# Tuning an antibody against an archaeal RNase P protein

Our target is ribonuclease P protein component 2 from a Candidatus Aenigmatarchaeota archaeon: MKLKSMPSLRAKKRYVVFKLHTEDELSYANVRNAVYGSLEEWLGQKEMAVADVRLIQNLWNPKSHTGFIRCGHQHADAVSMGLALVHQIGDSKVAFQTVGVAGTIKSGKRKLEHARY

Our starting binder is an antibody Fv: VH: EVKLVESGEGLVKPGGSLKLSCAASGFTFRWFDMSWVRQTPEKRLDWVAYIKYNGSQKYYADTVKGRFTISRDNARNTLYLQMSSLKSEDTAMYYCTRDEGPEEGHGMDVWGTGTTVTVSS VL: DIVMTQSQKFMSTSVGDRVSVTCKASQNINNNLAWYQQKSGQSPKVVIYSASNRYSGVPDRFTGSGSGTDFTLTISNVQSEDLAEYFCHQSYSYPRTFGGGTKLEIK

In silico complex, binder last:
């Protein structure tokens, strides 16, 4: 059976919107590795797959160090906790701040506009 | 150090079958979506197939639906493309690519060196 | 299917010049557009994602612009190593599709 061209975008999902606090410039690749590594340690490989986690590359802002992690709606709190566990990327000290949790990208962008750091 | 290496090149007749493999190294393969992209002799790039990092979703170009199957073995860091009912139009260089997934729309940031499939009488 | 059109198959330029490669989508794709560079004998490499963001390691002389249906890759101060074919790619919907390519030649 062939799959339809449209993915199952209607599955309940959430966006964990974050600010990464650091004095250094970090590449997307290093941020992605740190995020996925911490979430996998926190959730385990099985739950990581169930959570349907995805750091969204085109929503990563390399200047402001803000980004979006899409996940299943029941895993938003666990994702936020896993981010909070990251203290270092490479040689750089970092801290993740969950700015908010949103149901749409548009809502998440509004949360970033109103955030205080 | 991030590396994708395809294998399984072949010359096959129309209607034949071939299985391509892609070995990944230098990154944690199970964290990344993957795609196959092919480049025709005319240099046109055609996206062929996509598979989610956990294997739970697969998408195919209309021109290969029902004939090609993408799969992955995360324990062996390997991506596959099973091709059947091959046509001359399938003649191309096939690239394994690391992909960021569907709607959030961006490029495939790591490409393999490619493997050649030739379908001819 | 979303058709991506690069109407210029070939472009000639000189070192130091500014050149623009255009791409038109058959429907609105918002900013879901990437640009790839492919040098002779090599695999494609992404240079721009999300229409206007440079990929890591891409020189500042590469600039992406546009949204909706009309997109442009601009190379300022063209260098000899920019000799390549350039492809646009939409990731708005499946099937994901590429433009036909624009080959940049340096005189």
């Amino acid at each position: 059976m062939k799959l339809k061209s449209m993915p199952s975008l209607r599955a309940k999902k959430r966006y964990v919107v974050f600010k990464l606090h650091t004095e250094d410039e970090l590449s997307y690749a290093n941020v992605r590795n740190a995020v996925y590594g911490s979430l996998e340690e926190w959730l385990g490989q099985k739950e990581m797959a169930v959570a349907d986690v995805r750091l969204i590359q085109n929503l990563w802002n390399p200047k402001s160090h803000t980004g979006f992690i899409r996940c299943g709606h029941q895993h938003a709190d666990a994702v936020s906790m896993g981010l909070a566990l990251v203290h270092q990327i490479g040689d750089s000290k970092v801290a993740f701040q969950t700015v908010g949790v949103a149901g749409t990208i548009k809502s998440g962008k509004r949360k970033l506009e109103h955030a205080r750091y | 150090e991030v590396k994708l290496v395809e294998s399984g090149e072949g010359l096959v007749k129309p209607g034949g079958s071939l299985k391509l493999s892609c070995a990944a190294s230098g990154f944690t393969f199970r964290w990344f979506d993957m795609s196959w992209v092919r480049q025709t002799p005319e240099k046109r790039l055609d996206w062929v197939a996509y598979i989610k990092y956990n294997g739970s979703q697969k998408y195919y170009a209309d021109t290969v639906k029902g004939r090609f199957t993408i799969s992955r073995d995360n324990a062996r860091n390997t991506l596959y493309l099973q091709m059947s009912s091959l046509k001359s139009e399938d003649t191309a260089m096939y690239y394994c690519t690391r992909d960021e997934g569907p709607e959030e729309g961006h490029g495939m940031d790591v490409w393999g060196t490619g493997t050649t499939v030739t379908v001819s009488s | 299917d979303i058709v991506m059109t690069q109407s210029q198959k070939f472009m000639s330029t000189s070192v130091g010049d500014r050149v623009s490669v255009t791409c038109k989508a058959s429907q609105n794709i918002n900013n879901n557009l990437a640009w790839y560079q492919q040098k002779s004998g090599q695999s494609p490499k992404v240079v721009i994602y999300s229409a206007s963001n440079r990929y890591s390691g891409v020189p500042d002389r590469f600039t992406g612009s546009g949204s909706g249906t009309d997109f442009t890759l601009t190379i300022s101060n063209v260098q000899s190593e920019d000799l390549a074919e350039y492809f646009c790619h939409q990731s708005y919907s499946y099937p994901r599709t590429f433009g036909g390519g624009t080959k940049l030649e340096i005189k």

Antibody residues carry H: for heavy or L: for light, numbered sequentially along each chain; unprefixed residues are the target's. Every structure you will meet, and every gain, loss or tie, is a computed estimate rather than a measurement.

Now the site. CDR-H1 lies against a helix bearing Arg32, Asn33, Tyr36 and Glu40. CDR-H2 meets Ala49 and the loop containing Asp52 and Arg54. CDR-H3 reaches Arg70 and shares Gln57 and Asn58 with the light chain. We build each variant on the best design so far, the incumbent.

## 1. H:R30E/L:Y49S

H:Arg30, in CDR-H1, forms a salt bridge with Glu40, while the framework residue L:Tyr49 rests against Gln57 and Asn58. The model suggests that this pair leaves affinity far lower than before.

The variant cannot be placed reliably, so its contacts are unknown. Putting an acid opposite Glu40 plausibly turns attraction into repulsion, but we cannot separate the two edits.

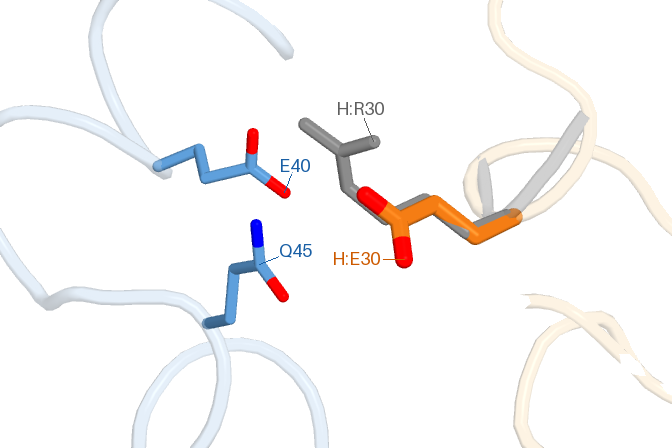
H:R30E overlaid on the earlier pose near Glu40 and Gln45, with the old side chain gray, the new one orange and target residues blue. Only one of the repeated predictions is pictured each time, with dashes for its possible hydrogen bonds; the text counts only contacts that most of the models share.

## 2. H:Y53E/H:N54D

In CDR-H2, H:Tyr53 hydrogen-bonds to the backbone of Met48 and Val53, and H:Asn54 touches Ala49. Per the model, binding after these edits moves sharply downward.

Again, there is no trustworthy pose. I suspect that two new carboxylates sit badly near Asp52; neither can donate a hydrogen bond as the tyrosine does.

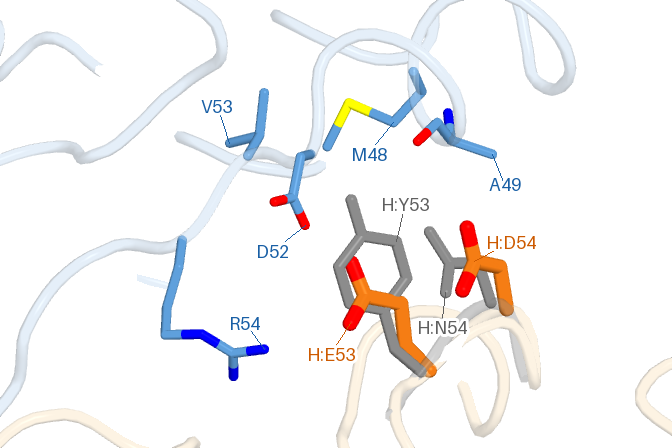
H:Y53E/H:N54D overlaid on the earlier pose, with Met48, Ala49, Asp52, Val53 and Arg54.

## 3. H:F32Y

H:Phe32, in CDR-H1, lies against Arg32, and this edit adds just a hydroxyl. Upon H:F32Y, the complex is predicted to form more readily, giving us a new incumbent.

The pose shifts, yet the ring still leans on Arg32. A more polar ring may suit that charged neighbor, though no new bond from the tyrosine explains the gain.

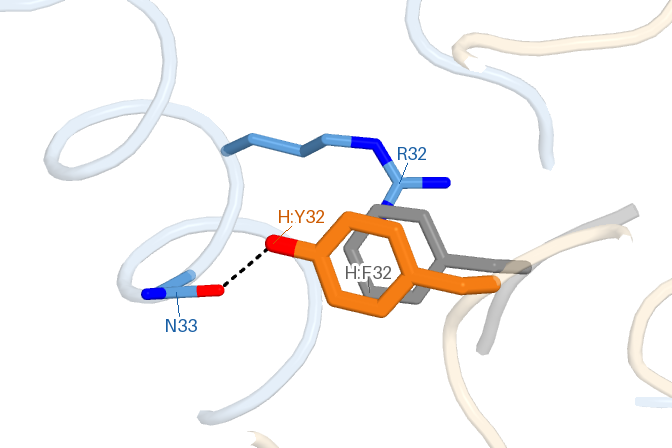
H:F32Y beside Arg32 and Asn33.

## 4. H:N54I/L:Y49S

H:Asn54 touches Ala49, and L:Tyr49 now rests on Gln57 alone. For this variant, the predicted strength of binding persists, roughly unchanged, so the incumbent stays.

The isoleucine keeps the Ala49 contact, and the serine hydrogen-bonds to Asn58. As the pose shifts, bonds to Asn33 and Arg54 appear while H:Trp31 loses its bond to Glu40, perhaps an even trade. Serine at L:49 is tolerable here, which points suspicion toward H:R30E in our first variant.

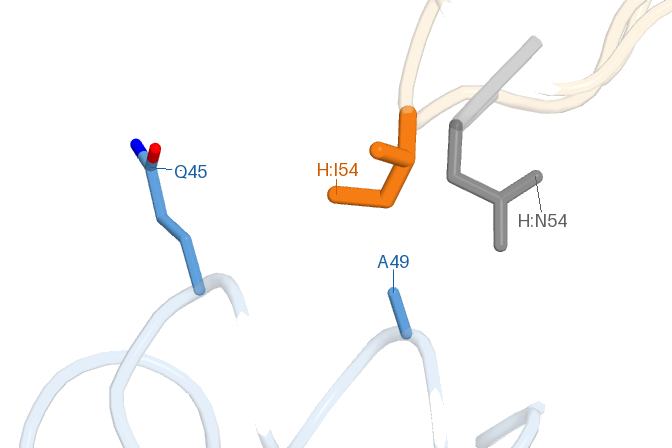
H:N54I with Gln45 and Ala49.

## 5. L:Y94W

L:Tyr94, in CDR-L3, only grazes Met1 and Lys2. The L:Y94W change hurts predicted binding.

The tryptophan finds no lasting partner, and the pose moves. Its bulk may be awkward here, but the contacts offer little explanation.

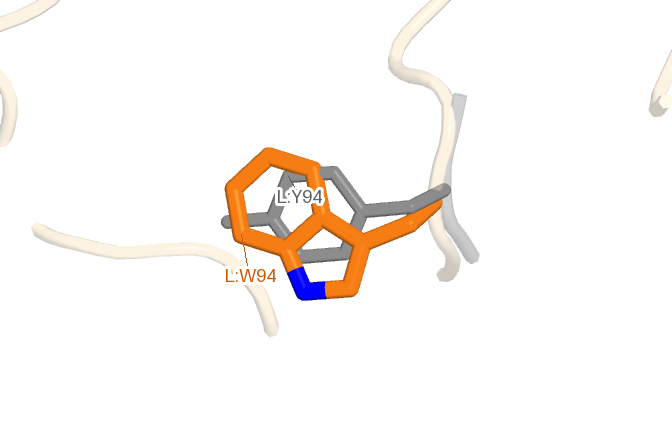
L:Y94W with the old binder overlaid on the new pose, and no target residue close enough to draw.

## 6. H:Y59W

H:Tyr59, in CDR-H2, has no consistent contact with the target. If I had to sum up the prediction for H:Y59W in a word, it'd be neutral, so we leave it behind.

The larger ring reaches Met6 and Pro7, and L:Tyr94 also picks up Met6. Apparently, extra contact near the target's N-terminus is worth little.

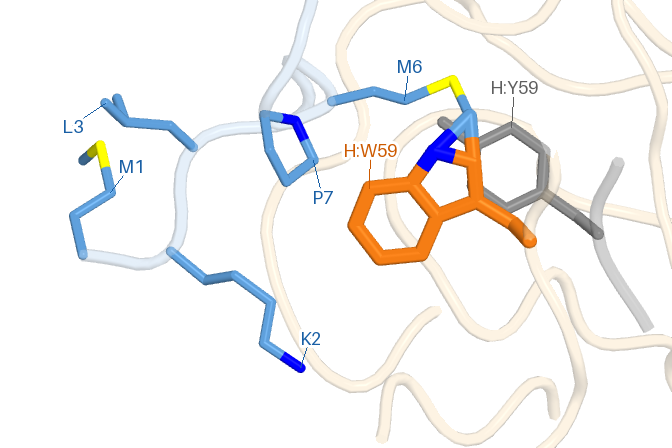
H:Y59W with Met1, Lys2, Leu3, Met6 and Pro7.

## 7. H:Y32D/H:E103D

H:Tyr32 leans on Arg32, and H:Glu103, in CDR-H3, forms a salt bridge with Arg70. The model suggests that these edits leave affinity lower than before.

H:Asp32 does pair with Arg32. But the shorter H:Asp103 loses Arg70 and sits near the like-charged Asp52, while H:Trp31 loses much of its hold on the helix. One new salt bridge seems too little to pay for all that.

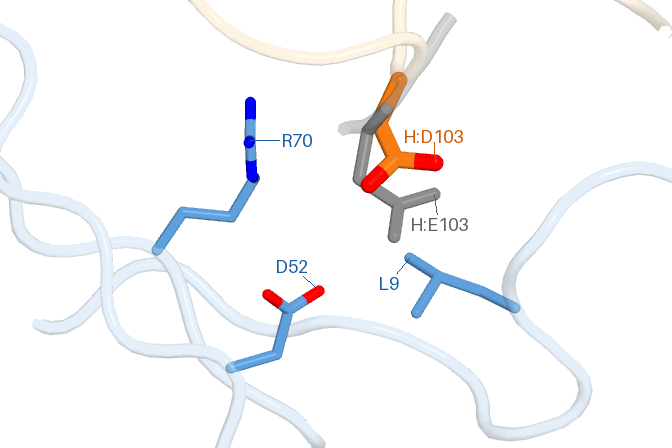
H:E103D with Leu9, Asp52 and Arg70, the old binder overlaid on the new pose.

## 8. H:Y59F/L:Y49T

H:Tyr59 has no regular partner, and L:Tyr49 rests on Gln57. Per the model, binding after this pair moves neither up nor down to speak of, and the incumbent stands.

The phenylalanine also goes without a partner, and the threonine merely brushes Asn58. Neither position appears to bear much load.

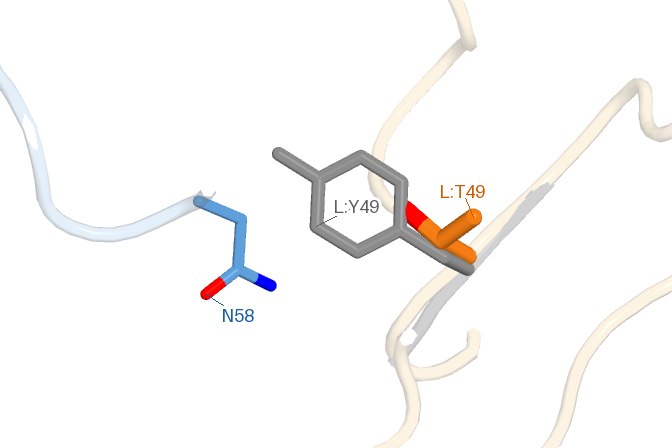
L:Y49T near Asn58, the old binder overlaid on the new pose.

## 9. H:Y32F/L:Y55W

H:Tyr32 lies against Arg32, while L:Tyr55, in CDR-L2, hardly reaches Gln57. Upon these edits, the modelled complex forms much less readily.

The phenylalanine stays on Arg32 and the tryptophan settles against Gln57, but the shifted pose loses the H:Trp31 bond to Glu40 and the H:Asn54 contact with Ala49. Undoing our earlier gain probably accounts for some of the drop, and the tryptophan may add to it.

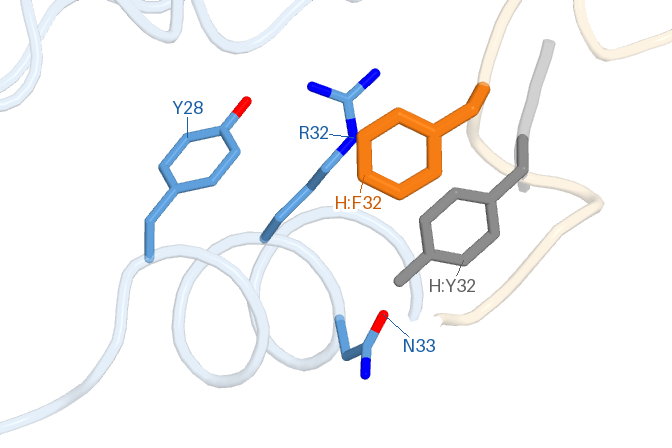
H:Y32F with Tyr28, Arg32 and Asn33.

## 10. H:W31M/H:E104S

H:Trp31, in CDR-H1, covers Asn33, Tyr36, Gly37 and Glu40, hydrogen-bonding to Glu40 and, through its backbone, to Arg32. H:Glu104, in CDR-H3, only skims Asn58. For this variant, the predicted strength of binding shrinks.

Methionine keeps Arg32, Asn33 and Tyr36 but gives up Gly37 and Glu40. The serine makes little contact, and H:His106 lets go of Asn58. A flexible chain probably covers the helix less well than a broad ring, though either edit could contribute.

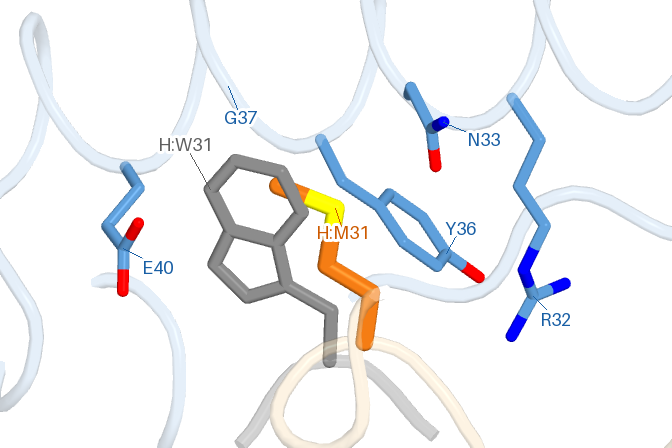
H:W31M with Arg32, Asn33, Tyr36, Gly37 and Glu40.

## 11. H:K52R/H:H106F

H:Lys52, in CDR-H2, forms a salt bridge with Asp52. H:His106, in CDR-H3, lies against Gln57 and Asn58 and hydrogen-bonds to the Asn58 backbone. This double change greatly helps predicted binding, and becomes the incumbent.

Arginine keeps the salt bridge, bonds to the Val53 backbone and lies against Arg54 despite their shared charge. Phenylalanine keeps both neighbors without the hydrogen bond. In the shifted pose, H:Thr28 bonds to Asn33 and H:Tyr50 to Arg54. Arginine's flat, donor-rich tip looks well suited to this loop, but the credit belongs to the pair.

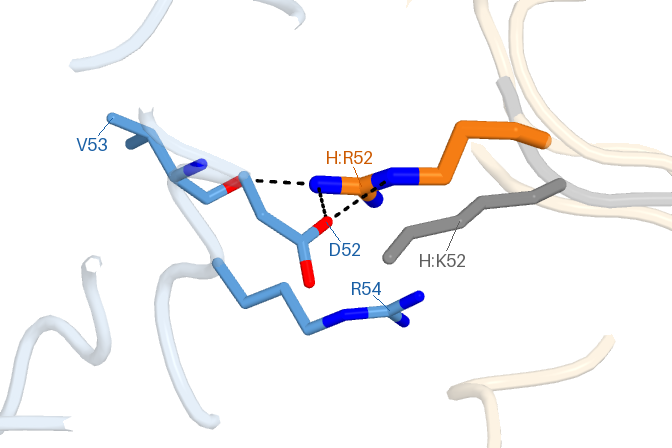
H:K52R with Asp52, Val53 and Arg54.

## 12. H:F106L

H:Phe106 rests on Gln57 and Asn58. If I had to sum up the prediction for H:F106L, it'd be much worse.

Leucine sits against Ile56 and Ile105 instead, and H:Glu103 loses a salt bridge with Lys13. Hydrophobicity alone is apparently not enough; staying with Gln57 and Asn58 seems to matter.

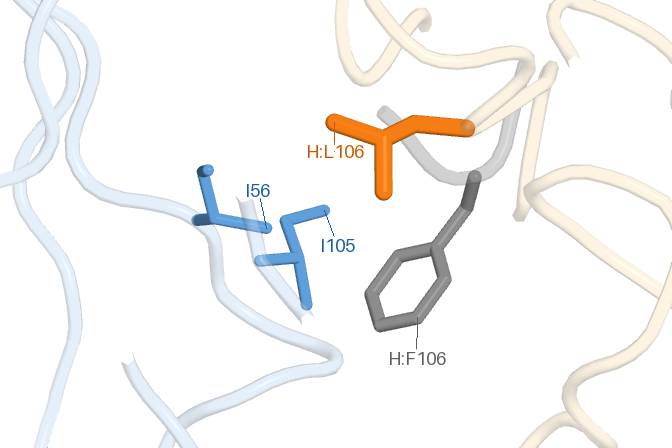
H:F106L with Ile56 and Ile105, the old binder overlaid on the new pose.

## 13. H:F106Q/L:Y49Q

H:Phe106 touches Gln57 and Asn58, and L:Tyr49 now touches Asn58. The model suggests that two glutamines leave affinity about where it was, so we keep the incumbent.

H:Gln106 lies against Asn58 and bonds to its backbone, while L:Gln49 makes only glancing contact. So H:106 need not be aromatic, at least in this pairing. What the tolerated residues share is contact with Asn58.

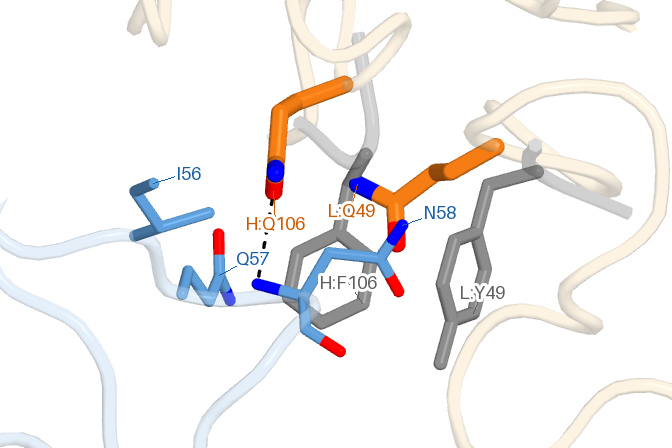
H:F106Q/L:Y49Q with Ile56, Gln57 and Asn58.

## 14. H:E100S/H:E104D

In CDR-H3, H:Glu100 by now only brushes Arg54, Gln57 and Asn58. H:Glu104 forms salt bridges with Lys13 and Arg70, bonds to Tyr15 and Asn58, and touches Ile56 and Ile105. Per the model, binding after these edits moves upward, and we carry both forward.

The serine scarcely touches Gln57. The aspartate gives up the salt bridges, nestles against Ile56, Gln57 and Asn58, and bonds to the backbone of the latter two. Elsewhere, H:Tyr53 gains a bond to Glu40 and H:Gln57 one to Arg54. A short acid may fit this backbone more snugly, and shedding an underused charge may help too.

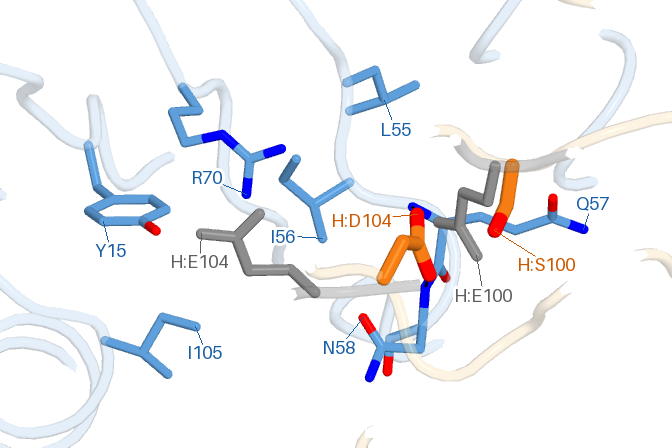
H:E100S/H:E104D with Tyr15, Leu55, Ile56, Gln57, Asn58, Arg70 and Ile105.

## 15. H:S56R/H:F106V

H:Ser56, in CDR-H2, touches Ala49, and H:Phe106 spans Gln57 and Asn58. Upon these edits, the complex is expected to form less readily.

Arginine moves to Val50, and valine reaches only Gln57. Hydrogen bonds to Glu40, Asp52 and Arg70 disappear elsewhere. Losing Asn58 fits our pattern at H:106, although the arginine may share the blame.

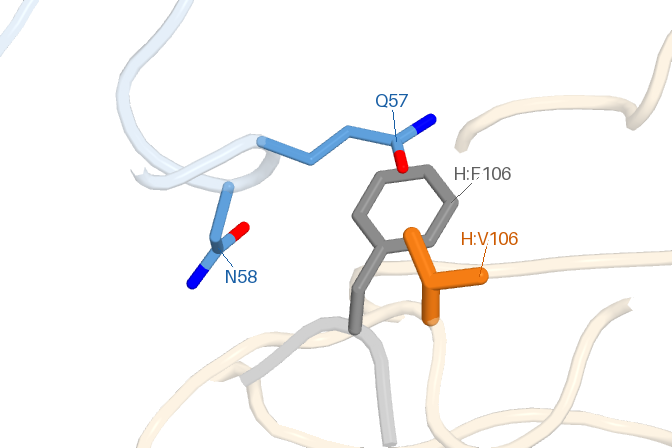
H:F106V with Gln57 and Asn58.

## 16. H:W31N

H:Trp31 spreads across Asn33, Tyr36, Gly37 and Glu40, its backbone bonded to Arg32. For the H:W31N variant, the predicted strength of binding shrinks drastically.

Asparagine keeps the backbone bond and adds one to Asn33, but the broad packing is gone, as is the salt bridge from H:Arg30 to Glu40. As methionine hinted, this helix seems to need a large ring.

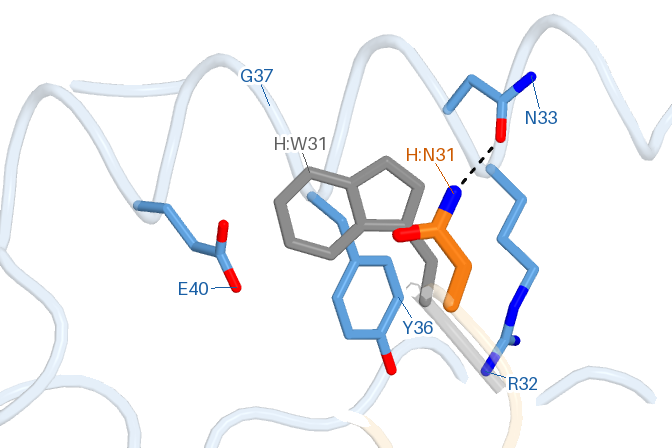
H:W31N with Arg32, Asn33, Tyr36, Gly37 and Glu40.

## What this target wants

The best design is variant 14, carrying H:F32Y/H:K52R/H:E100S/H:E104D/H:H106F: VH: EVKLVESGEGLVKPGGSLKLSCAASGFTFRWYDMSWVRQTPEKRLDWVAYIRYNGSQKYYADTVKGRFTISRDNARNTLYLQMSSLKSEDTAMYYCTRDSGPEDGFGMDVWGTGTTVTVSS VL: DIVMTQSQKFMSTSVGDRVSVTCKASQNINNNLAWYQQKSGQSPKVVIYSASNRYSGVPDRFTGSGSGTDFTLTISNVQSEDLAEYFCHQSYSYPRTFGGGTKLEIK

It is predicted to bind far better than the start, and its interface is modelled with confidence.

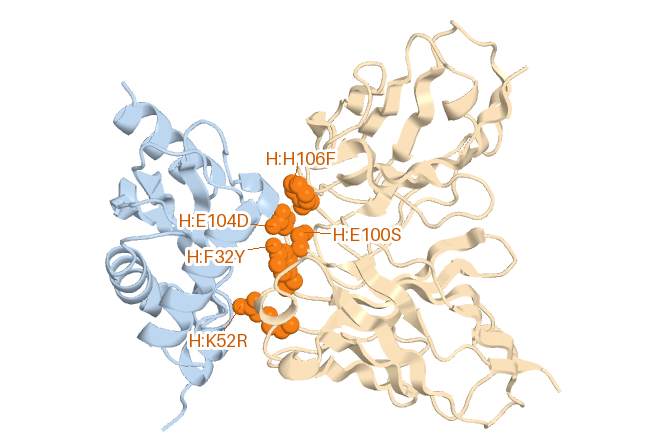
The whole final complex, target pale blue and binder pale orange, with side chains that differ from the start as orange spheres.

The predictions favor an interface carried by the heavy chain. On the helix, they favor tryptophan at H:31, tyrosine at H:32 against Arg32, and a positive H:30 facing Glu40. Along the Asp52 loop, the favored design has arginine at H:52, with H:Asp33, H:Tyr50 and H:Gln57 engaging Arg54, and H:Tyr53 reaching back to the helix.

In CDR-H3, they favor a long acid at H:103 toward Lys13 and Arg70, aspartate at H:104 alongside serine at H:100, and a side chain at H:106 that holds Asn58, such as phenylalanine or glutamine. Many of these preferences come from paired edits, so hold them loosely.

The predictions argue against shrinking H:Trp31, against leucine or valine at H:106, and against acids at H:30 or together at H:53 and H:54. L:49 and H:59 look permissive, and tryptophans added at the margins bring no predicted gain.